# Reshaping a minibinder against a Spirosoma response regulator domain

The target was a response regulatory domain-containing protein from Spirosoma: MKSDNKWVALLDEDQDDFMILQQGINTWAPNLELHWFKSFTQFEQLLQTDMNLPSSIVLNGISPTGSEIDWIKRFKLDSRLAKIPIIILTEEYWEAQNQLYRAAGVFDYQPKPVSQSDLKHFIGRISDSITI

The starting design was a 69-residue minibinder: MLTEEERERLRRRRIRNILREFKESGPLSKASFRAGNGSYPLDEEQYSRLFERLQELLRELEEEEEEER

The site centered on a target helix running from Gln15 to Trp28, acidic at its start and studded with Phe18, Met19 and Ile20. To one side lay Glu91, Glu92 and the stretch from Lys112 to Leu119, which met the binder's first helix. To the other lay a strand carrying His35, Trp36 and Phe37, which met the long loop leading to the binder's second helix.

All structures here were computed, and each outcome was inferred from a prediction of the interface rather than measured. Every trial was compared with the template, meaning the best design up to that point.

## 1. Ser39 to Val

For Ser39 to Val, the predicted verdict on binding was neutral. In the binder's loop, the backbone of Ser39 had hydrogen-bonded to the target's His35. Valine lay against Trp7, Leu46 and Met51 instead, so the new nonpolar contact may simply have offset the lost bond. The swap was not kept.

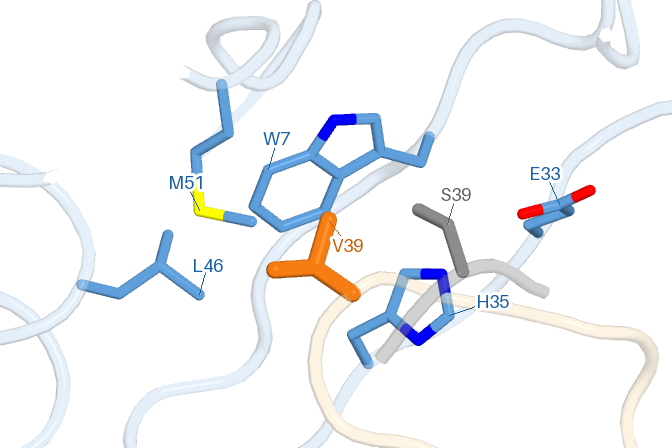
Ser39 to Val near the target's Trp7, His35, Leu46 and Met51, with the old side chain gray, the new one orange and target residues blue. Here and below, any dashes link polar atoms that lie close in one sampled model; a bond that most other predictions lack is treated as absent in the text.

## 2. Arg11 to Ser

Arg11 to Ser brought a predicted loss of affinity. From the binder's first helix, arginine had formed a salt bridge with the target's Asp14. The variant could not be placed reliably on the target, plausibly because serine has neither the charge nor the reach to engage this acidic surface.

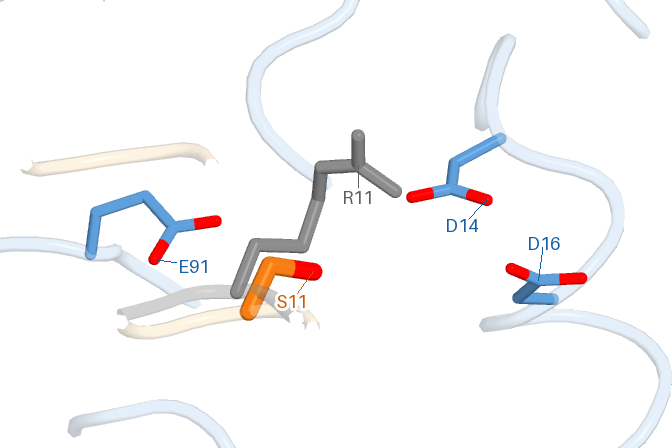
Arg11 to Ser beside the target's Asp14, Asp16 and Glu91.

## 3. Leu10 to Phe and Arg14 to Gln

Leu10 to Phe with Arg14 to Gln was a step backward in modelled binding. Both sat in the first helix, where Leu10 had no consistent partner and Arg14 paired with the target's Asp17 and Glu91, despite the like charge of nearby Lys112. No dependable pose emerged. Losing those salt bridges is the natural suspect, but neither swap was tested alone.

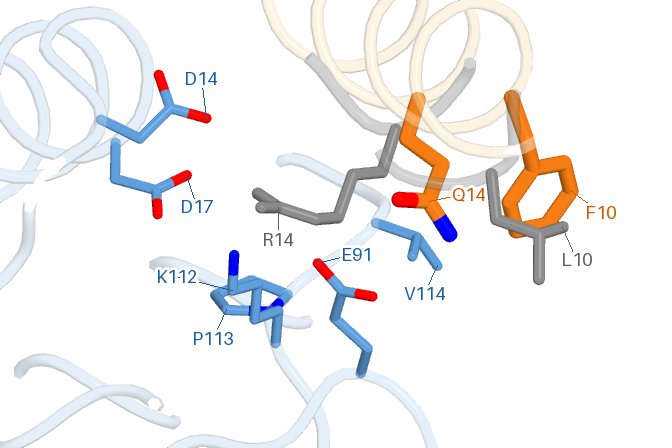
Arg14 to Gln and Leu10 to Phe, with the target's Asp17, Glu91, Lys112 and Val114.

## 4. Leu28 to Tyr

The Leu28 to Tyr variant was predicted to bind worse. This loop leucine had only grazed the target's Gln23, yet with tyrosine the binder's placement became uncertain. So light a contact does not explain the loss.

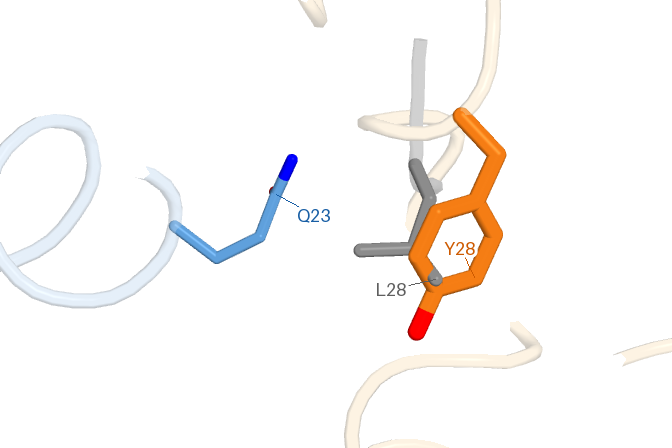
Leu28 to Tyr next to the target's Gln23.

## 5. Ile15 to Phe

Against the template, Ile15 to Phe was expected to bind far worse. Isoleucine, in the first helix, had rested against the target's Asp16, and the variant gave no convincing complex. A bulky nonpolar ring was probably a poor neighbor for the carboxylates clustered there.

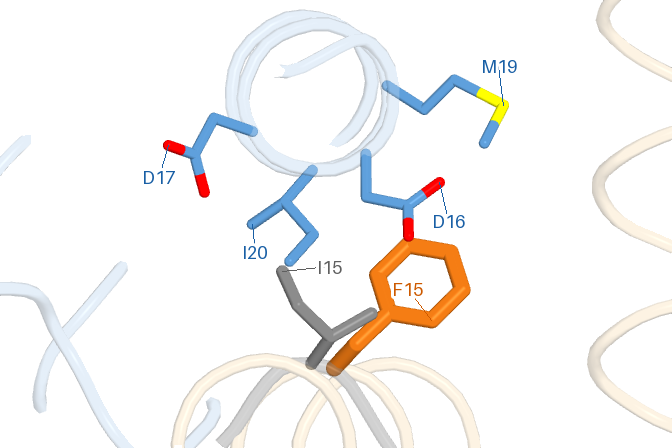
Ile15 to Phe among the target's Asp16, Asp17, Met19 and Ile20.

## 6. Ile15 to Lys

For Ile15 to Lys, the computed verdict was favorable. Lysine kept the contact with the target's Asp16, added one with Ile20, and formed salt bridges with Asp14 and Asp16. Read alongside the phenylalanine result, this suggests that the spot suited a slender chain ending in a positive charge.

The binder's Arg11 moved its salt bridge from Asp14 to Glu91. Its Ser29 gained hydrogen bonds to Gln23 and Asn26, while Asn17 and Ser32 lost theirs to the target. This design became the template.

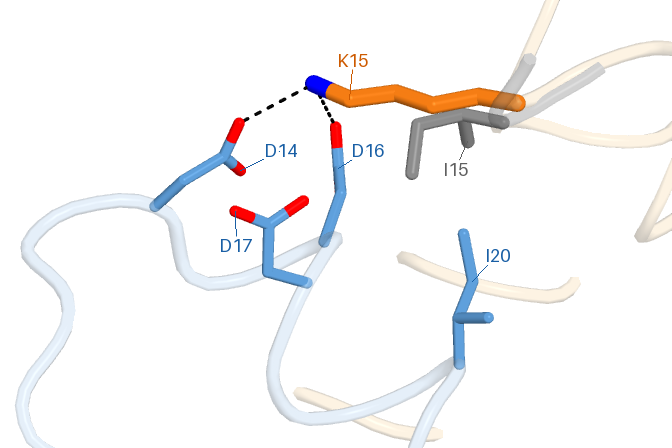
Ile15 to Lys with the target's Asp14, Asp16, Asp17 and Ile20.

## 7. Glu21 to Asn

Glu21 to Asn brought a large predicted loss of affinity. The glutamate, in the first helix, had lain along the target's Ser115 and Gln116 and hydrogen-bonded to the Gln116 backbone. With asparagine the pose was unresolved. A shorter, uncharged side chain may have been unable to hold that bond, and asparagine is also a poorer helix former.

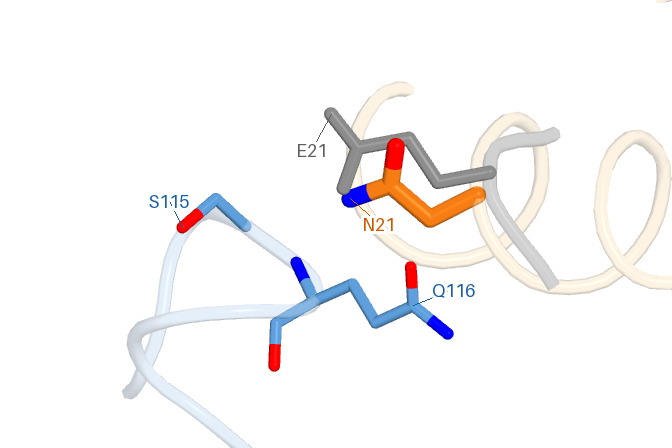
Glu21 to Asn beside the target's Ser115 and Gln116.

## 8. Phe51 to Trp

In modelled binding, Phe51 to Trp fell far behind the template. Phe51, in the binder's second helix, had leaned on the target's Met19. The variant had no trustworthy pose, perhaps because the larger indole could not fit the space that held a phenyl ring.

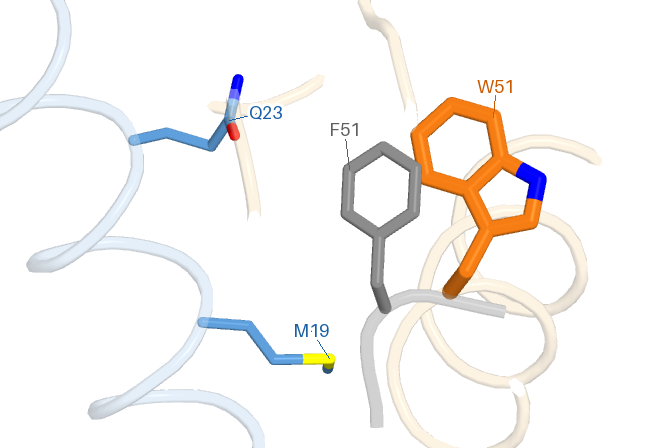
Phe51 to Trp near the target's Met19 and Gln23.

## 9. Ile18 to Tyr and Lys30 to Leu

The variant combining Ile18 to Tyr and Lys30 to Leu was predicted to bind far worse. Ile18 had nestled from the first helix among the target's Ile20, Pro113, Val114 and Ser115, whereas Lys30, in the loop, had no lasting contact. The complex could not be modelled with confidence. Crowding by tyrosine seems the likelier cause, though the pairing leaves that unproven.

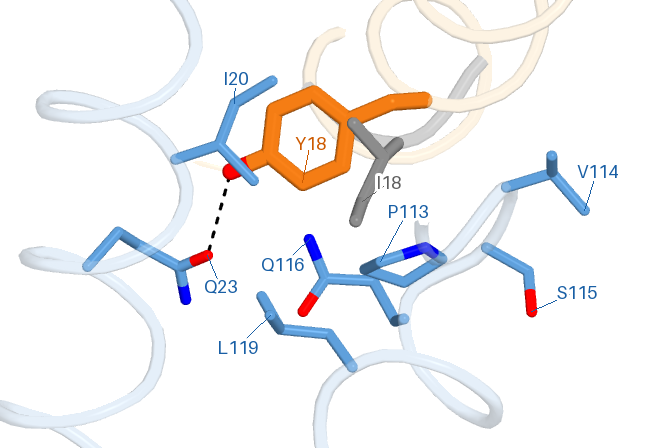
Ile18 to Tyr amid the target's Ile20, Pro113, Val114 and Ser115.

## 10. Ser32 to Gly and Pro41 to Phe

Against the template, Ser32 to Gly with Pro41 to Phe was expected to bind better. Both lay in the loop. Glycine, like the serine before it, only skimmed the target's Gln22 and Asn26. Phenylalanine kept proline's contact with Phe37 and also reached Gln42, although the binder's Tyr40 left Leu46 and Ser29 lost its bond to Asn26.

The ring's broader surface may have helped, as may a more flexible loop, and the credit cannot be divided. Both swaps entered the template.

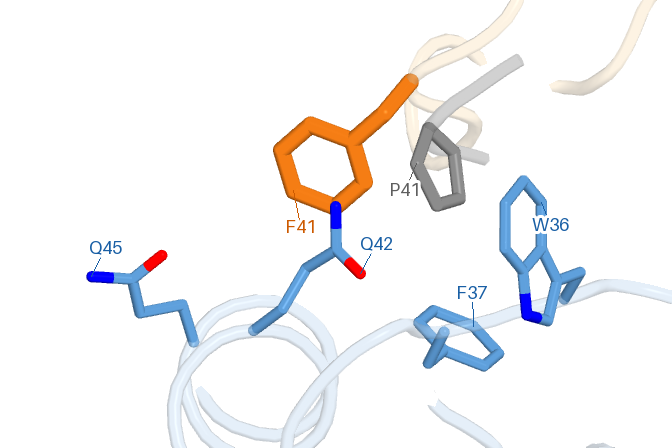
Pro41 to Phe with the target's Trp36, Phe37, Gln42 and Gln45.

## 11. Ser25 to Asp

For Ser25 to Asp, the predicted verdict was neutral. At the end of the first helix, serine now only brushed the target's Gln116, and aspartate hydrogen-bonded to it. The binder's Phe22 also gained Gly24, while Leu42 lost Trp36. An exposed hydrogen bond competes with water and may be worth little, and the template kept serine.

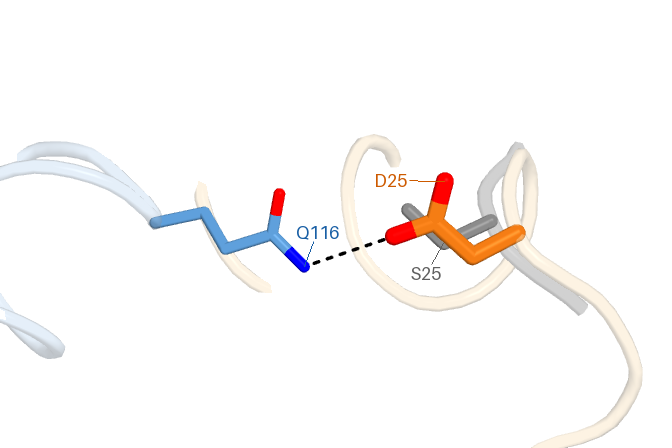
Ser25 to Asp beside the target's Gln116.

## 12. Leu50 to Phe

Leu50 to Phe brought a predicted loss of affinity. From the second helix, leucine had fitted among the target's Gln15, Phe18, Met19 and Trp36. The binder shifted, and phenylalanine lay against Met19, Gln22 and Gln23 instead. Asn17 and Ser25 gained hydrogen bonds to the target, but the loop lost its backbone bonds to Gln23 and Asn26. The ring apparently suited the original recess less well than leucine did.

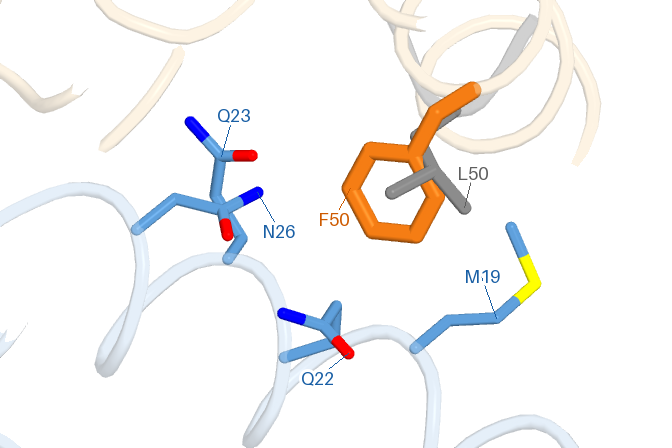
Leu50 to Phe with the target's Met19, Gln22, Gln23 and Asn26, the old binder laid onto the new pose.

## 13. Pro27 to Met

In modelled binding, Pro27 to Met was an improvement. The loop proline had no regular partner, whereas methionine reached the target's Thr27. The binder's Ser25 regained its hydrogen bond to Gln116 and Tyr47 met Gln22, while Leu42 and Leu54 lost contact with Trp36 and Gln23 respectively. A long, flexible side chain probably covered surface that proline could not reach. The swap was carried forward.

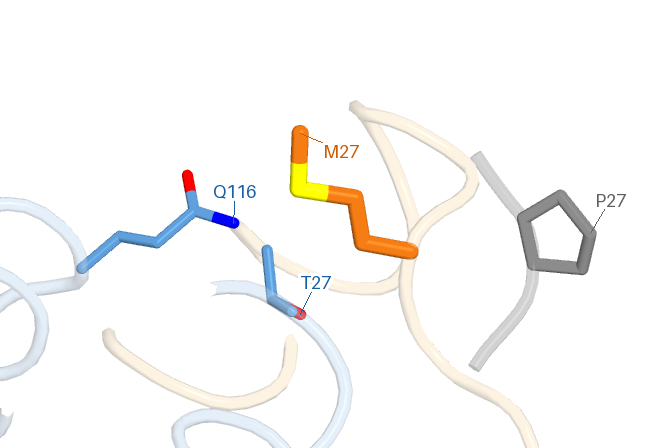
Pro27 to Met with the target's Thr27 and Gln116, the old binder laid onto the new pose.

## 14. Leu50 to Phe

On the updated template, the Leu50 to Phe variant was predicted to bind worse. This time the ring kept leucine's partners on the target: Gln15, Phe18, Met19 and Trp36. The contacts therefore do not explain the loss, though a flat, rigid ring may touch the same residues and still fit them less comfortably.

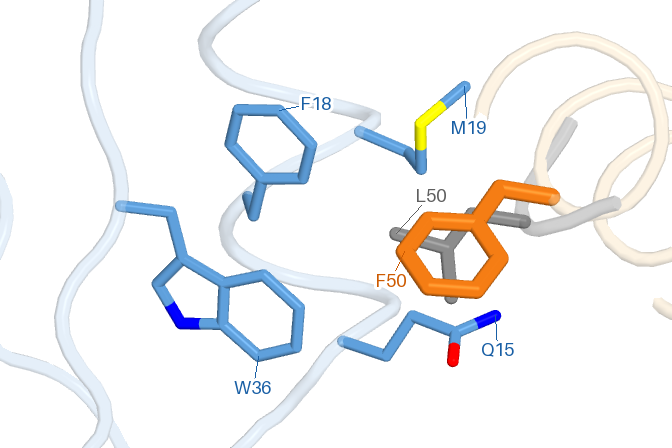
Leu50 to Phe among the target's Gln15, Phe18, Met19 and Trp36.

## 15. Leu28 to Val

Against the template, Leu28 to Val was expected to bind worse. Leucine by now sat against the target's Gln23, which the shorter valine scarcely reached. Gains elsewhere, including a salt bridge from the binder's Arg53 to Asp16, did not make up the difference. Since tyrosine had also lost ground, leucine's size and shape seemed best suited to this loop position.

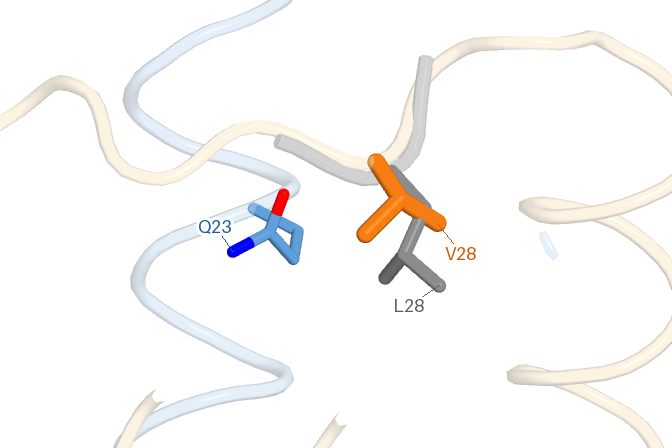
Leu28 to Val next to the target's Gln23.

## 16. Ser25 to Asp

For Ser25 to Asp on this template, the computed verdict was neutral. Serine already hydrogen-bonded to the target's Gln116, and aspartate did the same. The binder's Glu21 gained a backbone bond to Gln116, while Ile18 slipped from Pro113 and Val114. Either small polar residue appeared to serve, and serine stayed.

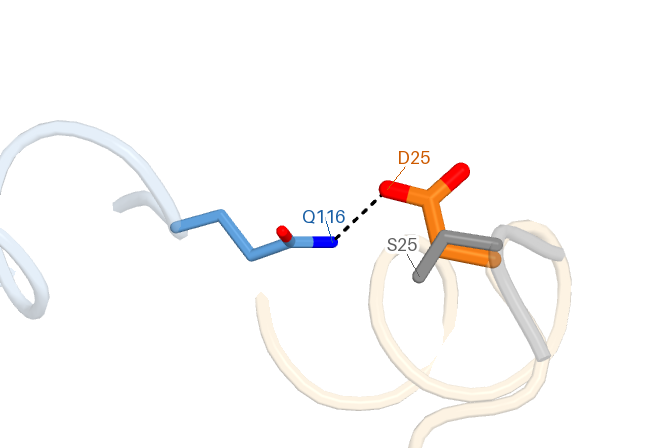
Ser25 to Asp with the target's Gln116.

## 17. Leu57 to Met

Leu57 to Met brought a predicted loss of affinity. Leucine, in the second helix, had rested against the target's Asp16, and methionine made only glancing contact. The binder's Asn17 recovered a hydrogen bond to the Val114 backbone, but the branched leucine probably filled this edge better.

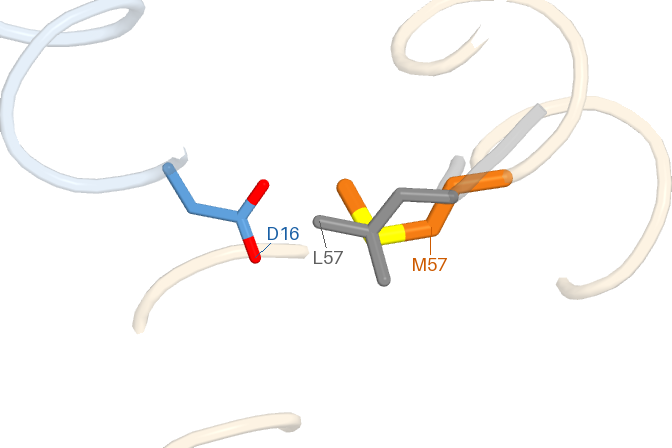
Leu57 to Met beside the target's Asp16.

## 18. Gly36 to Lys and Leu50 to Phe

In modelled binding, Gly36 to Lys with Leu50 to Phe was a large step backward. The loop glycine had just brushed the target's His35, and lysine was similarly distant from Asn5 and Glu33. Phe50 kept Gln15, Phe18 and Met19 but lost Trp36. The binder's Phe33 moved onto Met19 and Gln22, Tyr47 left Phe18 and Met19, and Ala31 lost its bond to Asn26.

Phe50 alone had cost less on this template, so Lys36 probably added to the loss, perhaps by restricting a backbone that needed glycine's freedom.

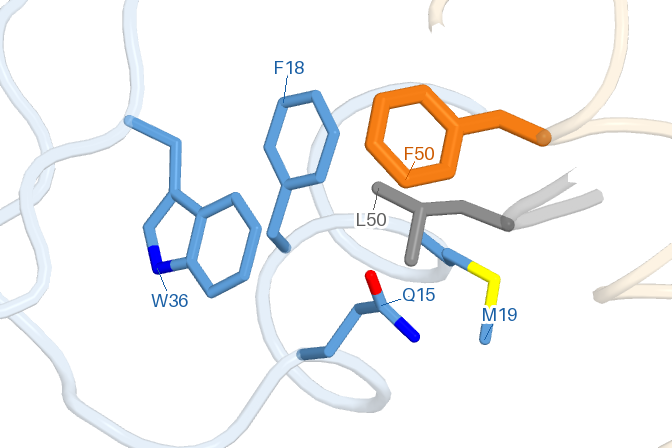
Leu50 to Phe with the target's Gln15, Phe18, Met19 and Trp36.

## 19. Tyr47 to Leu

The Tyr47 to Leu variant was predicted to bind far worse. From the second helix, tyrosine had spanned the target's Phe18, Met19 and Gln22, but leucine held no consistent contact. The binder shifted: its Phe33 settled on Met19 and Gln23, Leu42 and Leu50 came off Phe18, and Phe41 left Phe37. The broad ring had apparently helped seat this whole side of the interface.

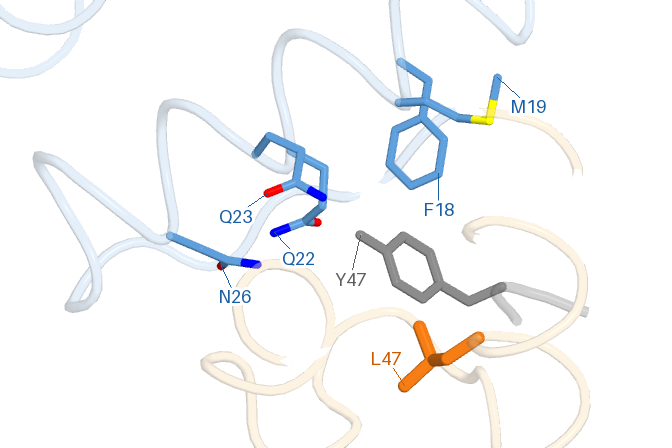
Tyr47 to Leu with the target's Phe18, Met19, Gln22, Gln23 and Asn26.

## What the target wants from a binder

The best design was the template from trial 13: MLTEEERERLRRRRKRNILREFKESGMLSKAGFRAGNGSYFLDEEQYSRLFERLQELLRELEEEEEEER

It carried Ile15 to Lys, Pro27 to Met, Ser32 to Gly and Pro41 to Phe. Its interface was modelled with confidence, and its predicted binding was far better than that of the starting design.

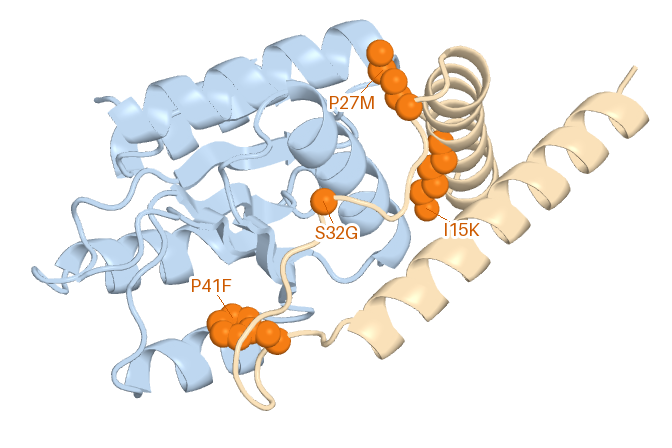
The final complex, with the target pale blue, the binder pale orange and the side chains that differ from the start shown as orange spheres.

The predictions favored long, positive side chains on the first helix, facing the target's acidic patch. In the final model, the binder's Arg7 paired with Glu92, Arg11 with Glu91, Arg14 with Asp17, and Lys15 with Asp14 and Asp16. Farther along, Ile18 sat between the target's Ile20 and Pro113 to Ser115, and the untested Phe22 met Trp28 and Leu119. Glutamate was preferred to asparagine at binder position 21 for bonding to the Gln116 backbone, while position 25 accepted serine or aspartate.

Around the target's Phe18 and Met19, the predictions favored closely fitted nonpolar surface from the second helix: the ring of Tyr47, leucine at 50 and phenylalanine at 51, with Leu57 at the edge by Asp16. In the loop they favored methionine at 27 against the target's Thr27, leucine at 28 against Gln23, and Phe41 near Phe37, tested only together with Gly32.

They argued against stripping positive charge from the acidic patch, shortening side chains at binder positions 21, 28 and 47, or putting bulkier rings at 15, 28, 50 and 51. Tyr18 and Lys36 were also suspect, although each was seen only alongside another swap.